Biochemist: The site on this YCII-related domain-containing protein poses a mixed chemical problem: a binder must cover a glycine-containing loop, a helix with both greasy and charged side chains, and a loop where an acid sits beside an aromatic ring.

The target sequence is: MKYLVLIFGDTDTTWTGSGEDVATIRALTELKHELAASGELVSSEGLDFPSAGKVVQIRDGVRVVTDGPFGEAKEQIAGFFMIDTSDERAQEIAGQVSAVVGDRVELRETLLSAP

The starting design, a 94-residue minibinder, is: SYGDDGKPLTPEERRRDARLEAEFERLFAEQRRVFAALVANAPNLDPADEERFAQLFDAILDIAQRIADVKLRQRLKRALVELFEAFQDLLEAN

Predicted starting complex, target first:
Amino acid sequence: MKYLVLIFGDTDTTWTGSGEDVATIRALTELKHELAASGELVSSEGLDFPSAGKVVQIRDGVRVVTDGPFGEAKEQIAGFFMIDTSDERAQEIAGQVSAVVGDRVELRETLLSAP
Amino acid sequence: SYGDDGKPLTPEERRRDARLEAEFERLFAEQRRVFAALVANAPNLDPADEERFAQLFDAILDIAQRIADVKLRQRLKRALVELFEAFQDLLEAN
């Protein structure tokens, strides 16, 4: 089954380096490579700053684009791992990510997959 | 040169982009110098240089994101990310 391991940061933090120290970068890099070697890694991405994002809506048939982030949440998605594994193993992987980045990790199973 | 809305940049936007690009190039050159120093000292990576590299990444990314020309911004972000990936490879190897 596929799971999304979501990593959250403060509003002006990116997953790739903003607000992170070198020890965190090392640990996430090692975990990424281990998951790739085991065949469990589907994809992994670090995201740009939430404020650099765009909120895109259609209003009266017109595309309206405003600066992100969407909503007023204090914590914003900074990056993710997409993994394909068992439920118990997915929880273990999410625990490993949480041990590295702190309590800012959410595990969510995918419901619908597209190609 | 075109912005996110598909329209040509104004002269003011082009001038602002020129200043941002110059600052990007200055900091990116510094980051490359820090990376070269890390490589030269491998496998004994200097923690101060590791930290400096990471701090420069954040600063340079912020500058790049402010560039209005979509193609220029994407090109500069790609260059920054490629150097960061080389840094990650260096950390893993050492």
């Amino acid at each position: 089954m596929k799971y999304l391991v979501l990593i959250f940061g403060d509003t002006d933090t990116t997953w790739t380096g903003s607000g992170e120290d070198v020890a965190t970068i090392r640990a996430l890099t090692e975990l990424k490579h281990e998951l790739a070697a085991s065949g469990e890694l589907v994809s992994s991405e670090g995201l740009d700053f939430p404020s650099a994002g765009k909120v895109v809506q259609i209003r009266d048939g017109v595309r309206v684009v405003t600066d992100g982030p969407f909503g007023e949440a204090k914590e914003q998605i900074a990056g993710f791992f997409m993994i394909d594994t068992s439920d118990e193993r997915a929880q273990e992987i999410a625990g490993q990510v949480s041990a590295v980045v702190g309590d800012r990790v959410e595990l969510r199973e995918t419901l619908l997959s597209a190609p | 040169s075109y912005g996110d809305d598909g329209k040509p940049l104004t002269p003011e936007e082009r001038r602002r982009d020129a200043r941002l690009e110059a600052e990007f190039e200055r900091l990116f050159a510094e980051q490359r110098r820090v990376f070269a120093a890390l490589v030269a000292n491998a496998p004994n990576l200097d923690p101060a240089d590791e930290e400096r590299f990471a701090q420069l990444f954040d600063a340079i990314l912020d500058i790049a994101q402010r560039i209005a020309d979509v193609k220029l911004r994407q090109r500069l972000k790609r260059a920054l990310v490629e150097l960061f990936e080389a840094f990650q490879d260096l950390l893993e190897a050492n």

What kind of evidence do we have?

Structural biologist: Every structure and every effect on binding here is predicted, and none is measured. Each mutant is made from the best design so far and compared with it.

Biochemist: Binder Leu91, in helix 3, rests against target Val22, Ile25 and Arg26, with a backbone hydrogen bond to that arginine. What does Leu91Ile do?

Structural biologist: Computed binding goes down. The mutant cannot be placed on the target with confidence, so its contacts offer no explanation. Isoleucine branches closer to the backbone, which may suit this helical position less well.

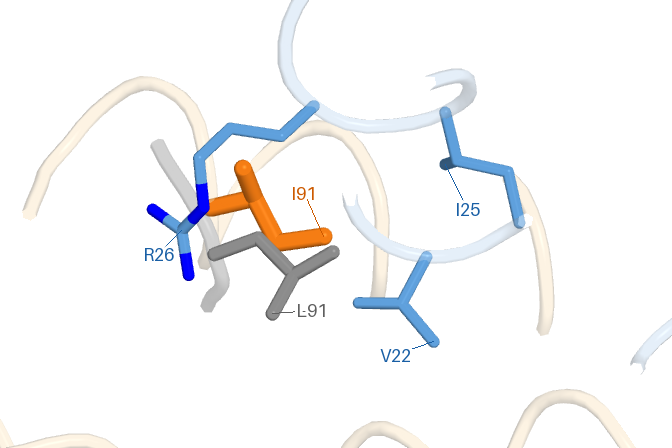
Leu91Ile near target Val22, Ile25 and Arg26, with the old side chain gray, the new one orange and target residues blue. Here and below, any dashes link polar atoms that lie close in one sampled model; only those that persist from model to model count as bonds in the text.

Biochemist: In binder helix 2, Asp58 touches target Ser18 and hydrogen-bonds to its backbone. How does Asp58Phe fare?

Structural biologist: It is a better predicted binder and is carried forward. The ring lies against target Trp15 and Gly17, probably burying enough surface to outweigh the lost hydrogen bond. Other contacts shift too: binder Glu51 now meets target Ser18 and Gly19, and binder Ala54 meets Gly17. Meanwhile, binder Phe57 leaves target Thr16, and binder Leu91 leaves target Val22 and Ile25.

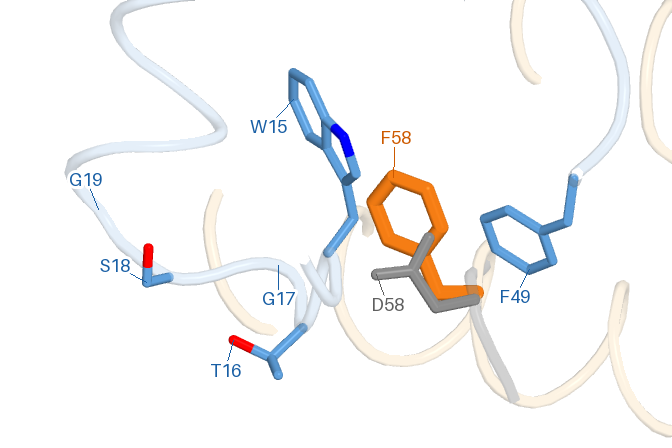
Asp58Phe with target Trp15, Gly17, Ser18 and Phe49.

Biochemist: With binder Glu51 in helix 2 now against target Ser18 and Gly19, what about Glu51Phe?

Structural biologist: That mutant comes out far behind in the prediction. No reliable bound arrangement emerges, so I can only suggest that a bulky, uncharged ring is a poor substitute for glutamate beside this loop.

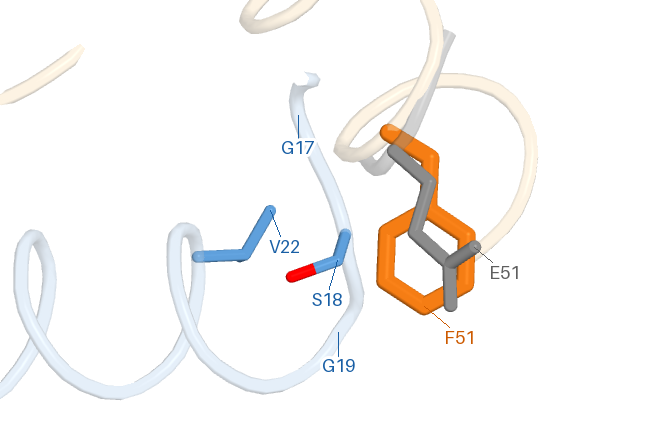
Glu51Phe beside target Gly17, Ser18, Gly19 and Val22.

Biochemist: And Glu51Arg, which reverses the charge facing those same loop residues?

Structural biologist: Computed binding goes down. Arginine still reaches target Ser18 and Gly19, so lost contacts do not explain it. Glutamate's negative charge may matter.

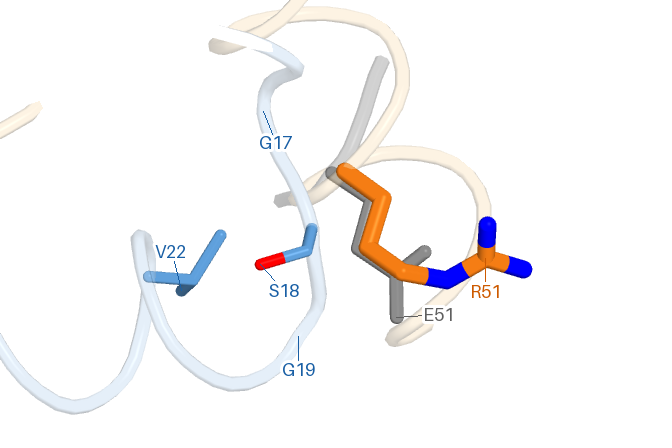
Glu51Arg with target Ser18, Gly19 and their neighbours.

Biochemist: Binder Lys77, in helix 3, forms a salt bridge with target Asp48. What happens with Lys77His?

Structural biologist: The result is a poorer predicted binder. Histidine only grazes target Asp48. Being shorter and mostly uncharged at neutral pH, it probably cannot replace the ion pair.

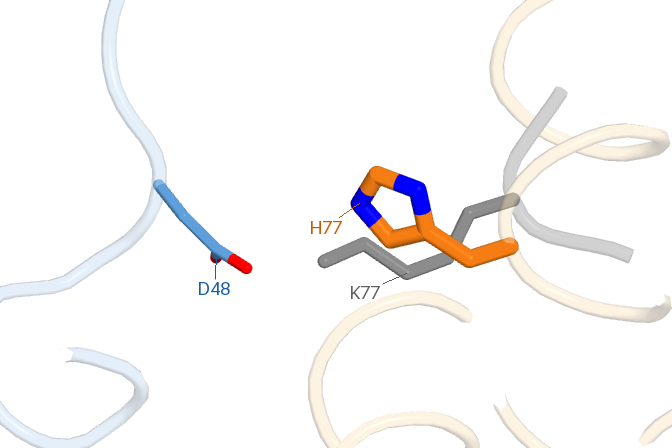
Lys77His next to target Asp48.

Biochemist: Ala54Trp enlarges a residue in binder helix 2 that sits against target Gly17. What follows?

Structural biologist: Computed binding goes down sharply, and the mutant's placement is uncertain. Glycine lets a neighbouring helix approach closely, so a space that accepts a methyl group may have no room for an indole.

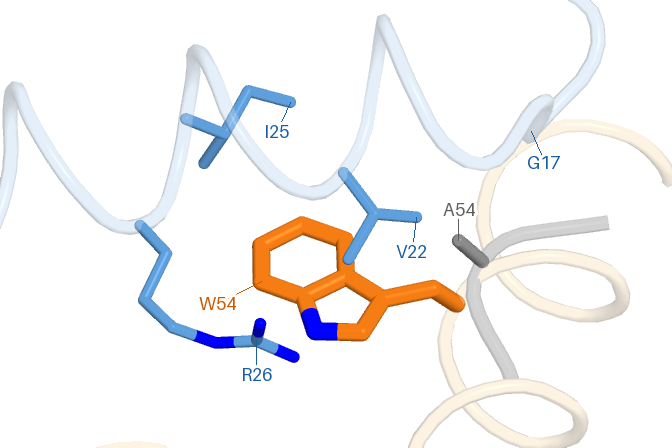
Ala54Trp among target Gly17, Val22, Ile25 and Arg26.

Biochemist: Back at binder Glu51, which touches target Ser18 and Gly19, how does Glu51Val compare?

Structural biologist: It comes out behind in the prediction. Valine merely brushes target Gly17, Gly19 and Val22. Shorter reach may contribute, but arginine keeps the contacts and also falls behind, so the missing carboxylate is a likelier common cause.

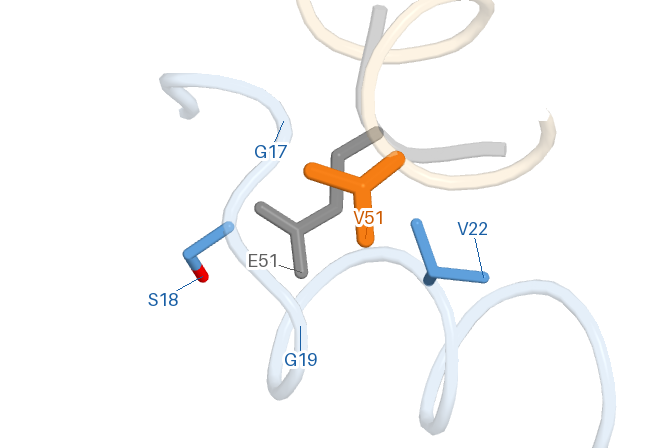
Glu51Val facing target Gly17, Ser18, Gly19 and Val22.

Biochemist: Binder Gln55, also in helix 2, leans on target Gly17. What is the effect of Gln55Thr?

Structural biologist: Computed binding is about the same, and glutamine stays. Threonine hydrogen-bonds to the backbone of target Thr16, while binder Glu51 loses touch with target Gly19. The gains and losses may roughly cancel.

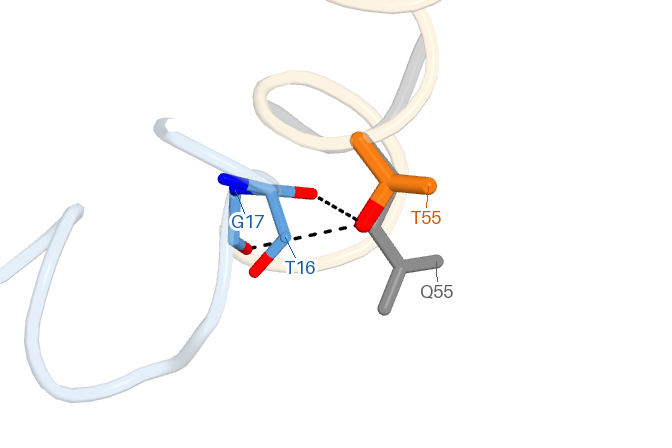
Gln55Thr alongside target Thr16 and Gly17.

Biochemist: Glu51Lys puts an amine on the binder where the acid meets target Ser18 and Gly19. Where does that land?

Structural biologist: It is a poorer predicted binder. Like arginine, lysine preserves those contacts. Every replacement here removes the negative charge, which suggests an electrostatic role, although no salt bridge identifies a partner.

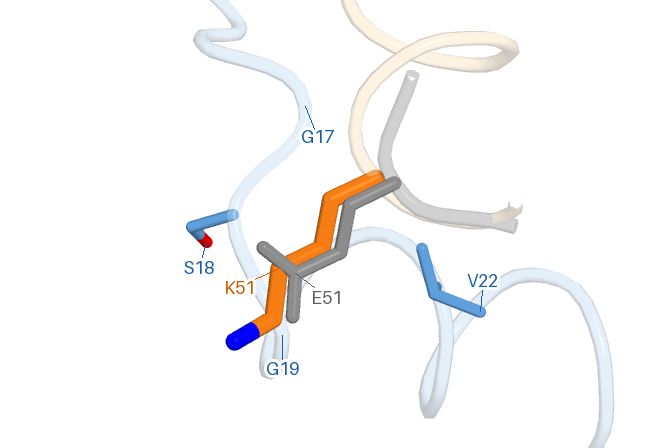
Glu51Lys near target Ser18 and Gly19.

Biochemist: Leu61, in binder helix 2, contacts the ring of target Phe49. What does Leu61Met give?

Structural biologist: Computed binding goes down. Methionine finds no lasting contact with the target, although binder Gln65 now touches target Phe49. Leucine's branched, less flexible side chain probably holds against the ring better.

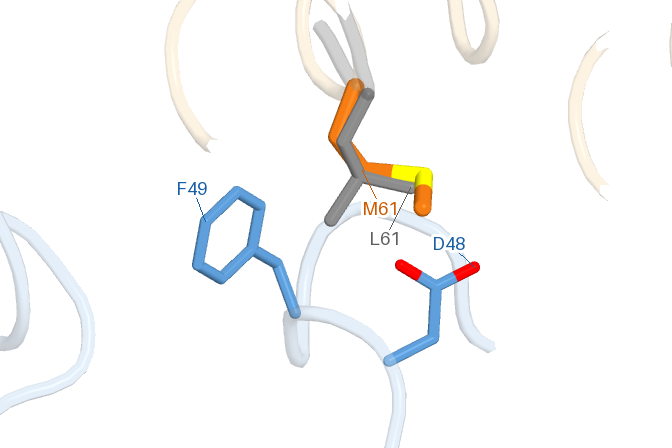
Leu61Met with target Asp48 and Phe49.

Biochemist: Further along that helix, binder Gln65 hydrogen-bonds to target Asp48 and lies against both it and Ala52. How about Gln65Asn?

Structural biologist: This mutant comes out ahead in the prediction, so the mutation joins Asp58Phe in the best design so far. Asparagine keeps the hydrogen bond and the contact with target Ala52. The shorter side chain may make that bond while giving up less freedom of movement.

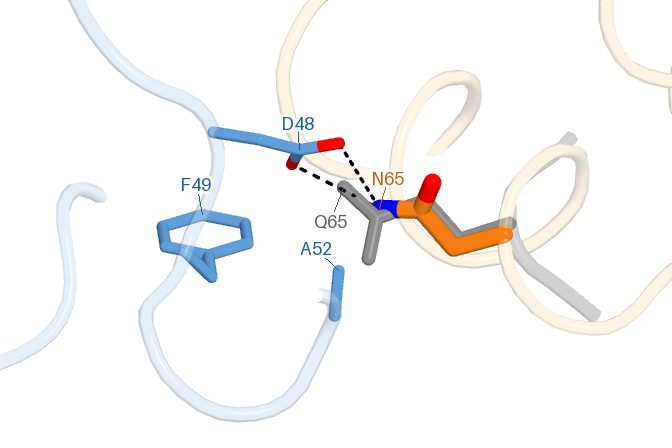
Gln65Asn beside target Asp48, Phe49 and Ala52.

Biochemist: Binder Gln88, in helix 3, hydrogen-bonds to target Thr29. What comes of Gln88Phe?

Structural biologist: It is a much poorer predicted binder. The ring reaches target Ile25, but the hydrogen bond is gone, and binder Glu50 parts from target Val22. The new greasy contact apparently cannot repay those losses.

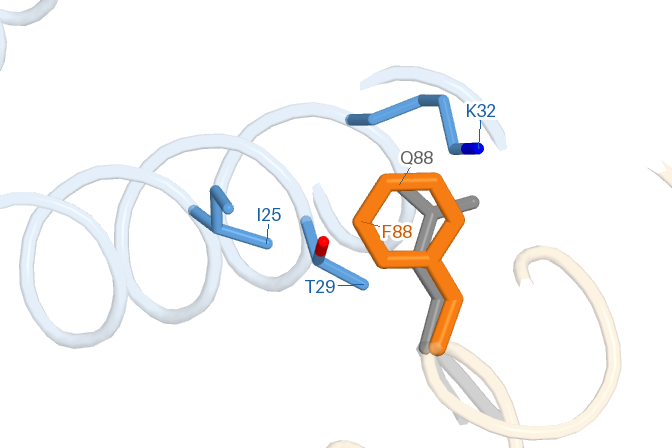
Gln88Phe near target Ile25, Thr29 and Lys32.

Biochemist: Binder Phe84, in the same helix, sits on target Ile25. What if Phe84Ala removes the ring?

Structural biologist: Computed binding goes down. Alanine has no consistent partner on the target, binder Gln88 loses its hydrogen bond to target Thr29, and binder Arg73 comes near the similarly charged target Lys54. The ring may help seat the whole helix.

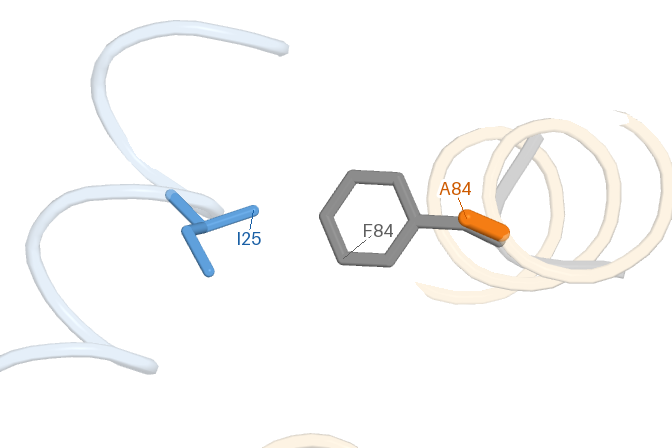
Phe84Ala opposite target Ile25.

Biochemist: Binder Asn65 has its hydrogen bond to target Asp48 and its contact with Ala52. How does Asn65Phe do?

Structural biologist: It falls far behind in the prediction. Phenylalanine touches target Ser51 and Ala52 but offers Asp48 no hydrogen bond. Both glutamine and asparagine do, so a donor seems important here.

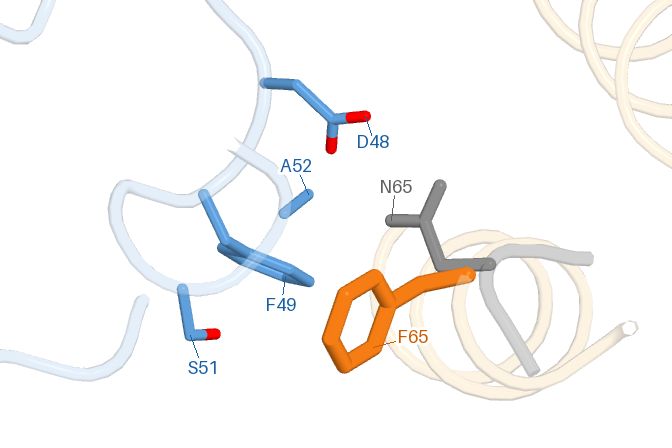
Asn65Phe with target Asp48, Phe49, Ser51 and Ala52.

Biochemist: Glu50, in binder helix 2, touches target Val22 and forms a salt bridge with target Arg26. What about Glu50Trp?

Structural biologist: Computed binding goes down by a large margin. Tryptophan lies against both target residues, but the salt bridge is lost. The charge pairing is probably this position's main contribution.

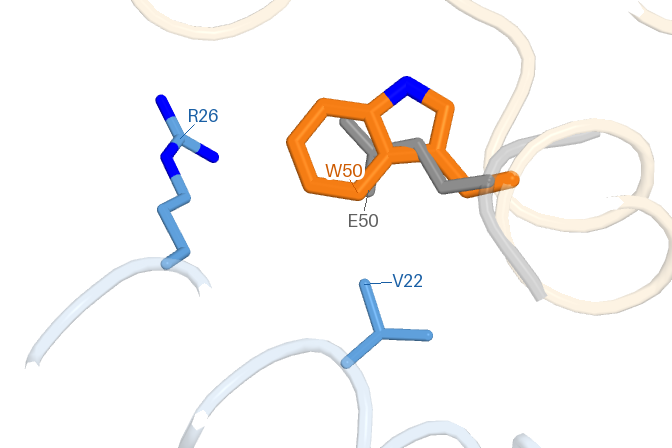
Glu50Trp next to target Val22 and Arg26.

Biochemist: Phe84Ile swaps the binder's ring on target Ile25 for a branched aliphatic group. What is the outcome?

Structural biologist: The mutant is a poorer predicted binder. Isoleucine makes no sustained contact with the target, suggesting that a greasy side chain also needs enough reach here.

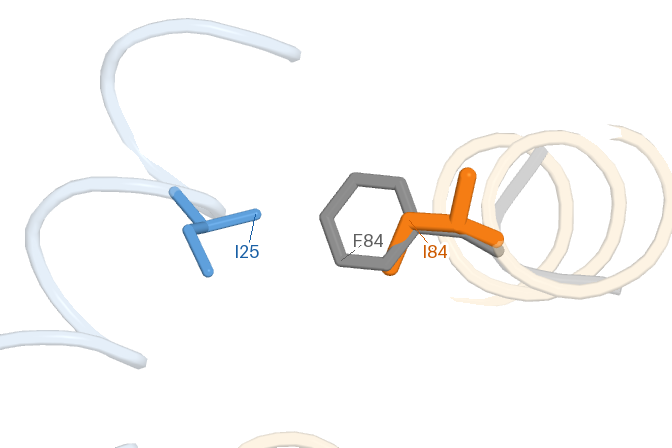
Phe84Ile near target Ile25.

Biochemist: And Phe84His, which replaces that same ring on target Ile25 with an imidazole?

Structural biologist: Computed binding goes down steeply. Histidine only skims target Ile25, and a smaller, polar ring is likely a poor match for that hydrocarbon. The cost of taking it out of water may explain why it fares worse than alanine or isoleucine.

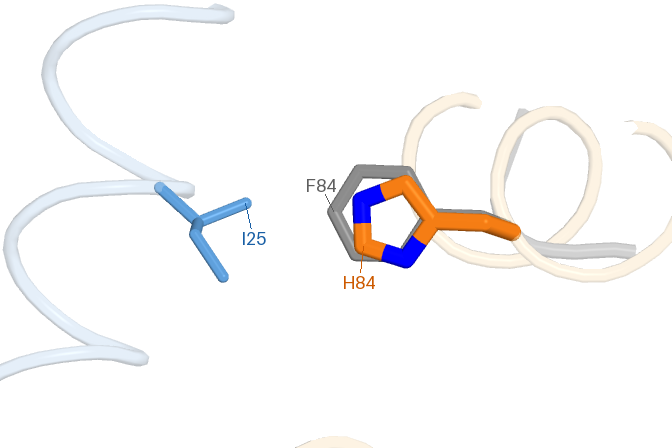
Phe84His beside target Ile25.

Biochemist: Binder Asp62, in helix 2, has no stable contact with the target. What does Asp62Lys do?

Structural biologist: Computed binding goes up, and the mutation is kept. Lysine lies against target Phe49, probably using its methylene chain to cover the ring. Reversing the charge may also help against an acidic target, though lysine forms no salt bridge here.

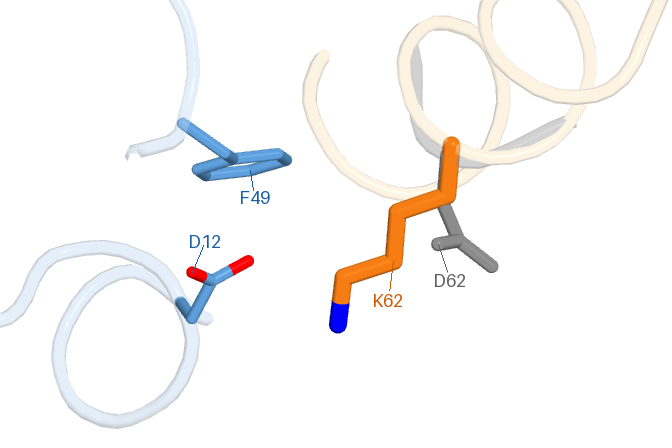
Asp62Lys with target Asp12 and Phe49.

Biochemist: Which design is best overall?

Structural biologist: The one carrying Asp58Phe, Asp62Lys and Gln65Asn, a far better predicted binder than the start, with a confidently modelled interface.

Its sequence is: SYGDDGKPLTPEERRRDARLEAEFERLFAEQRRVFAALVANAPNLDPADEERFAQLFFAILKIANRIADVKLRQRLKRALVELFEAFQDLLEAN

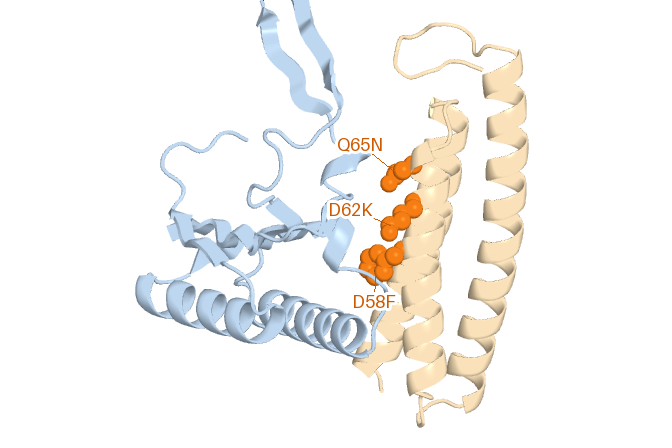
The whole final complex, with the target pale blue, the binder pale orange and the side chains that differ from the start as orange spheres.

Biochemist: So what does this target want from a binder?

Structural biologist: The predictions favor hydrophobic contacts framed by matched polar partners. Keep binder Phe58 against target Trp15, Gly17 and Phe49, with binder Leu61 and Lys62 also covering Phe49. On the target helix, they favor binder Phe84 against Ile25 and binder Leu91 against Arg26. Beside the target's glycine-containing loop, they prefer a small residue at binder position 54 and glutamate at 51, while 55 accepts glutamine or threonine.

For polar partners, they favor binder Glu50 opposite target Arg26, binder Gln88 opposite target Thr29, and both binder Lys77 and the short amide of Asn65 at target Asp48. Binder Asp4 and Glu92 also pair with target Lys54 and His33 respectively, though no mutant tests them.

The predictions argue against trading salt bridges or side-chain hydrogen bonds at binder positions 50, 65, 77 and 88 for rings, crowding the loop with aromatics at 51 or 54, and making 84 smaller or more polar.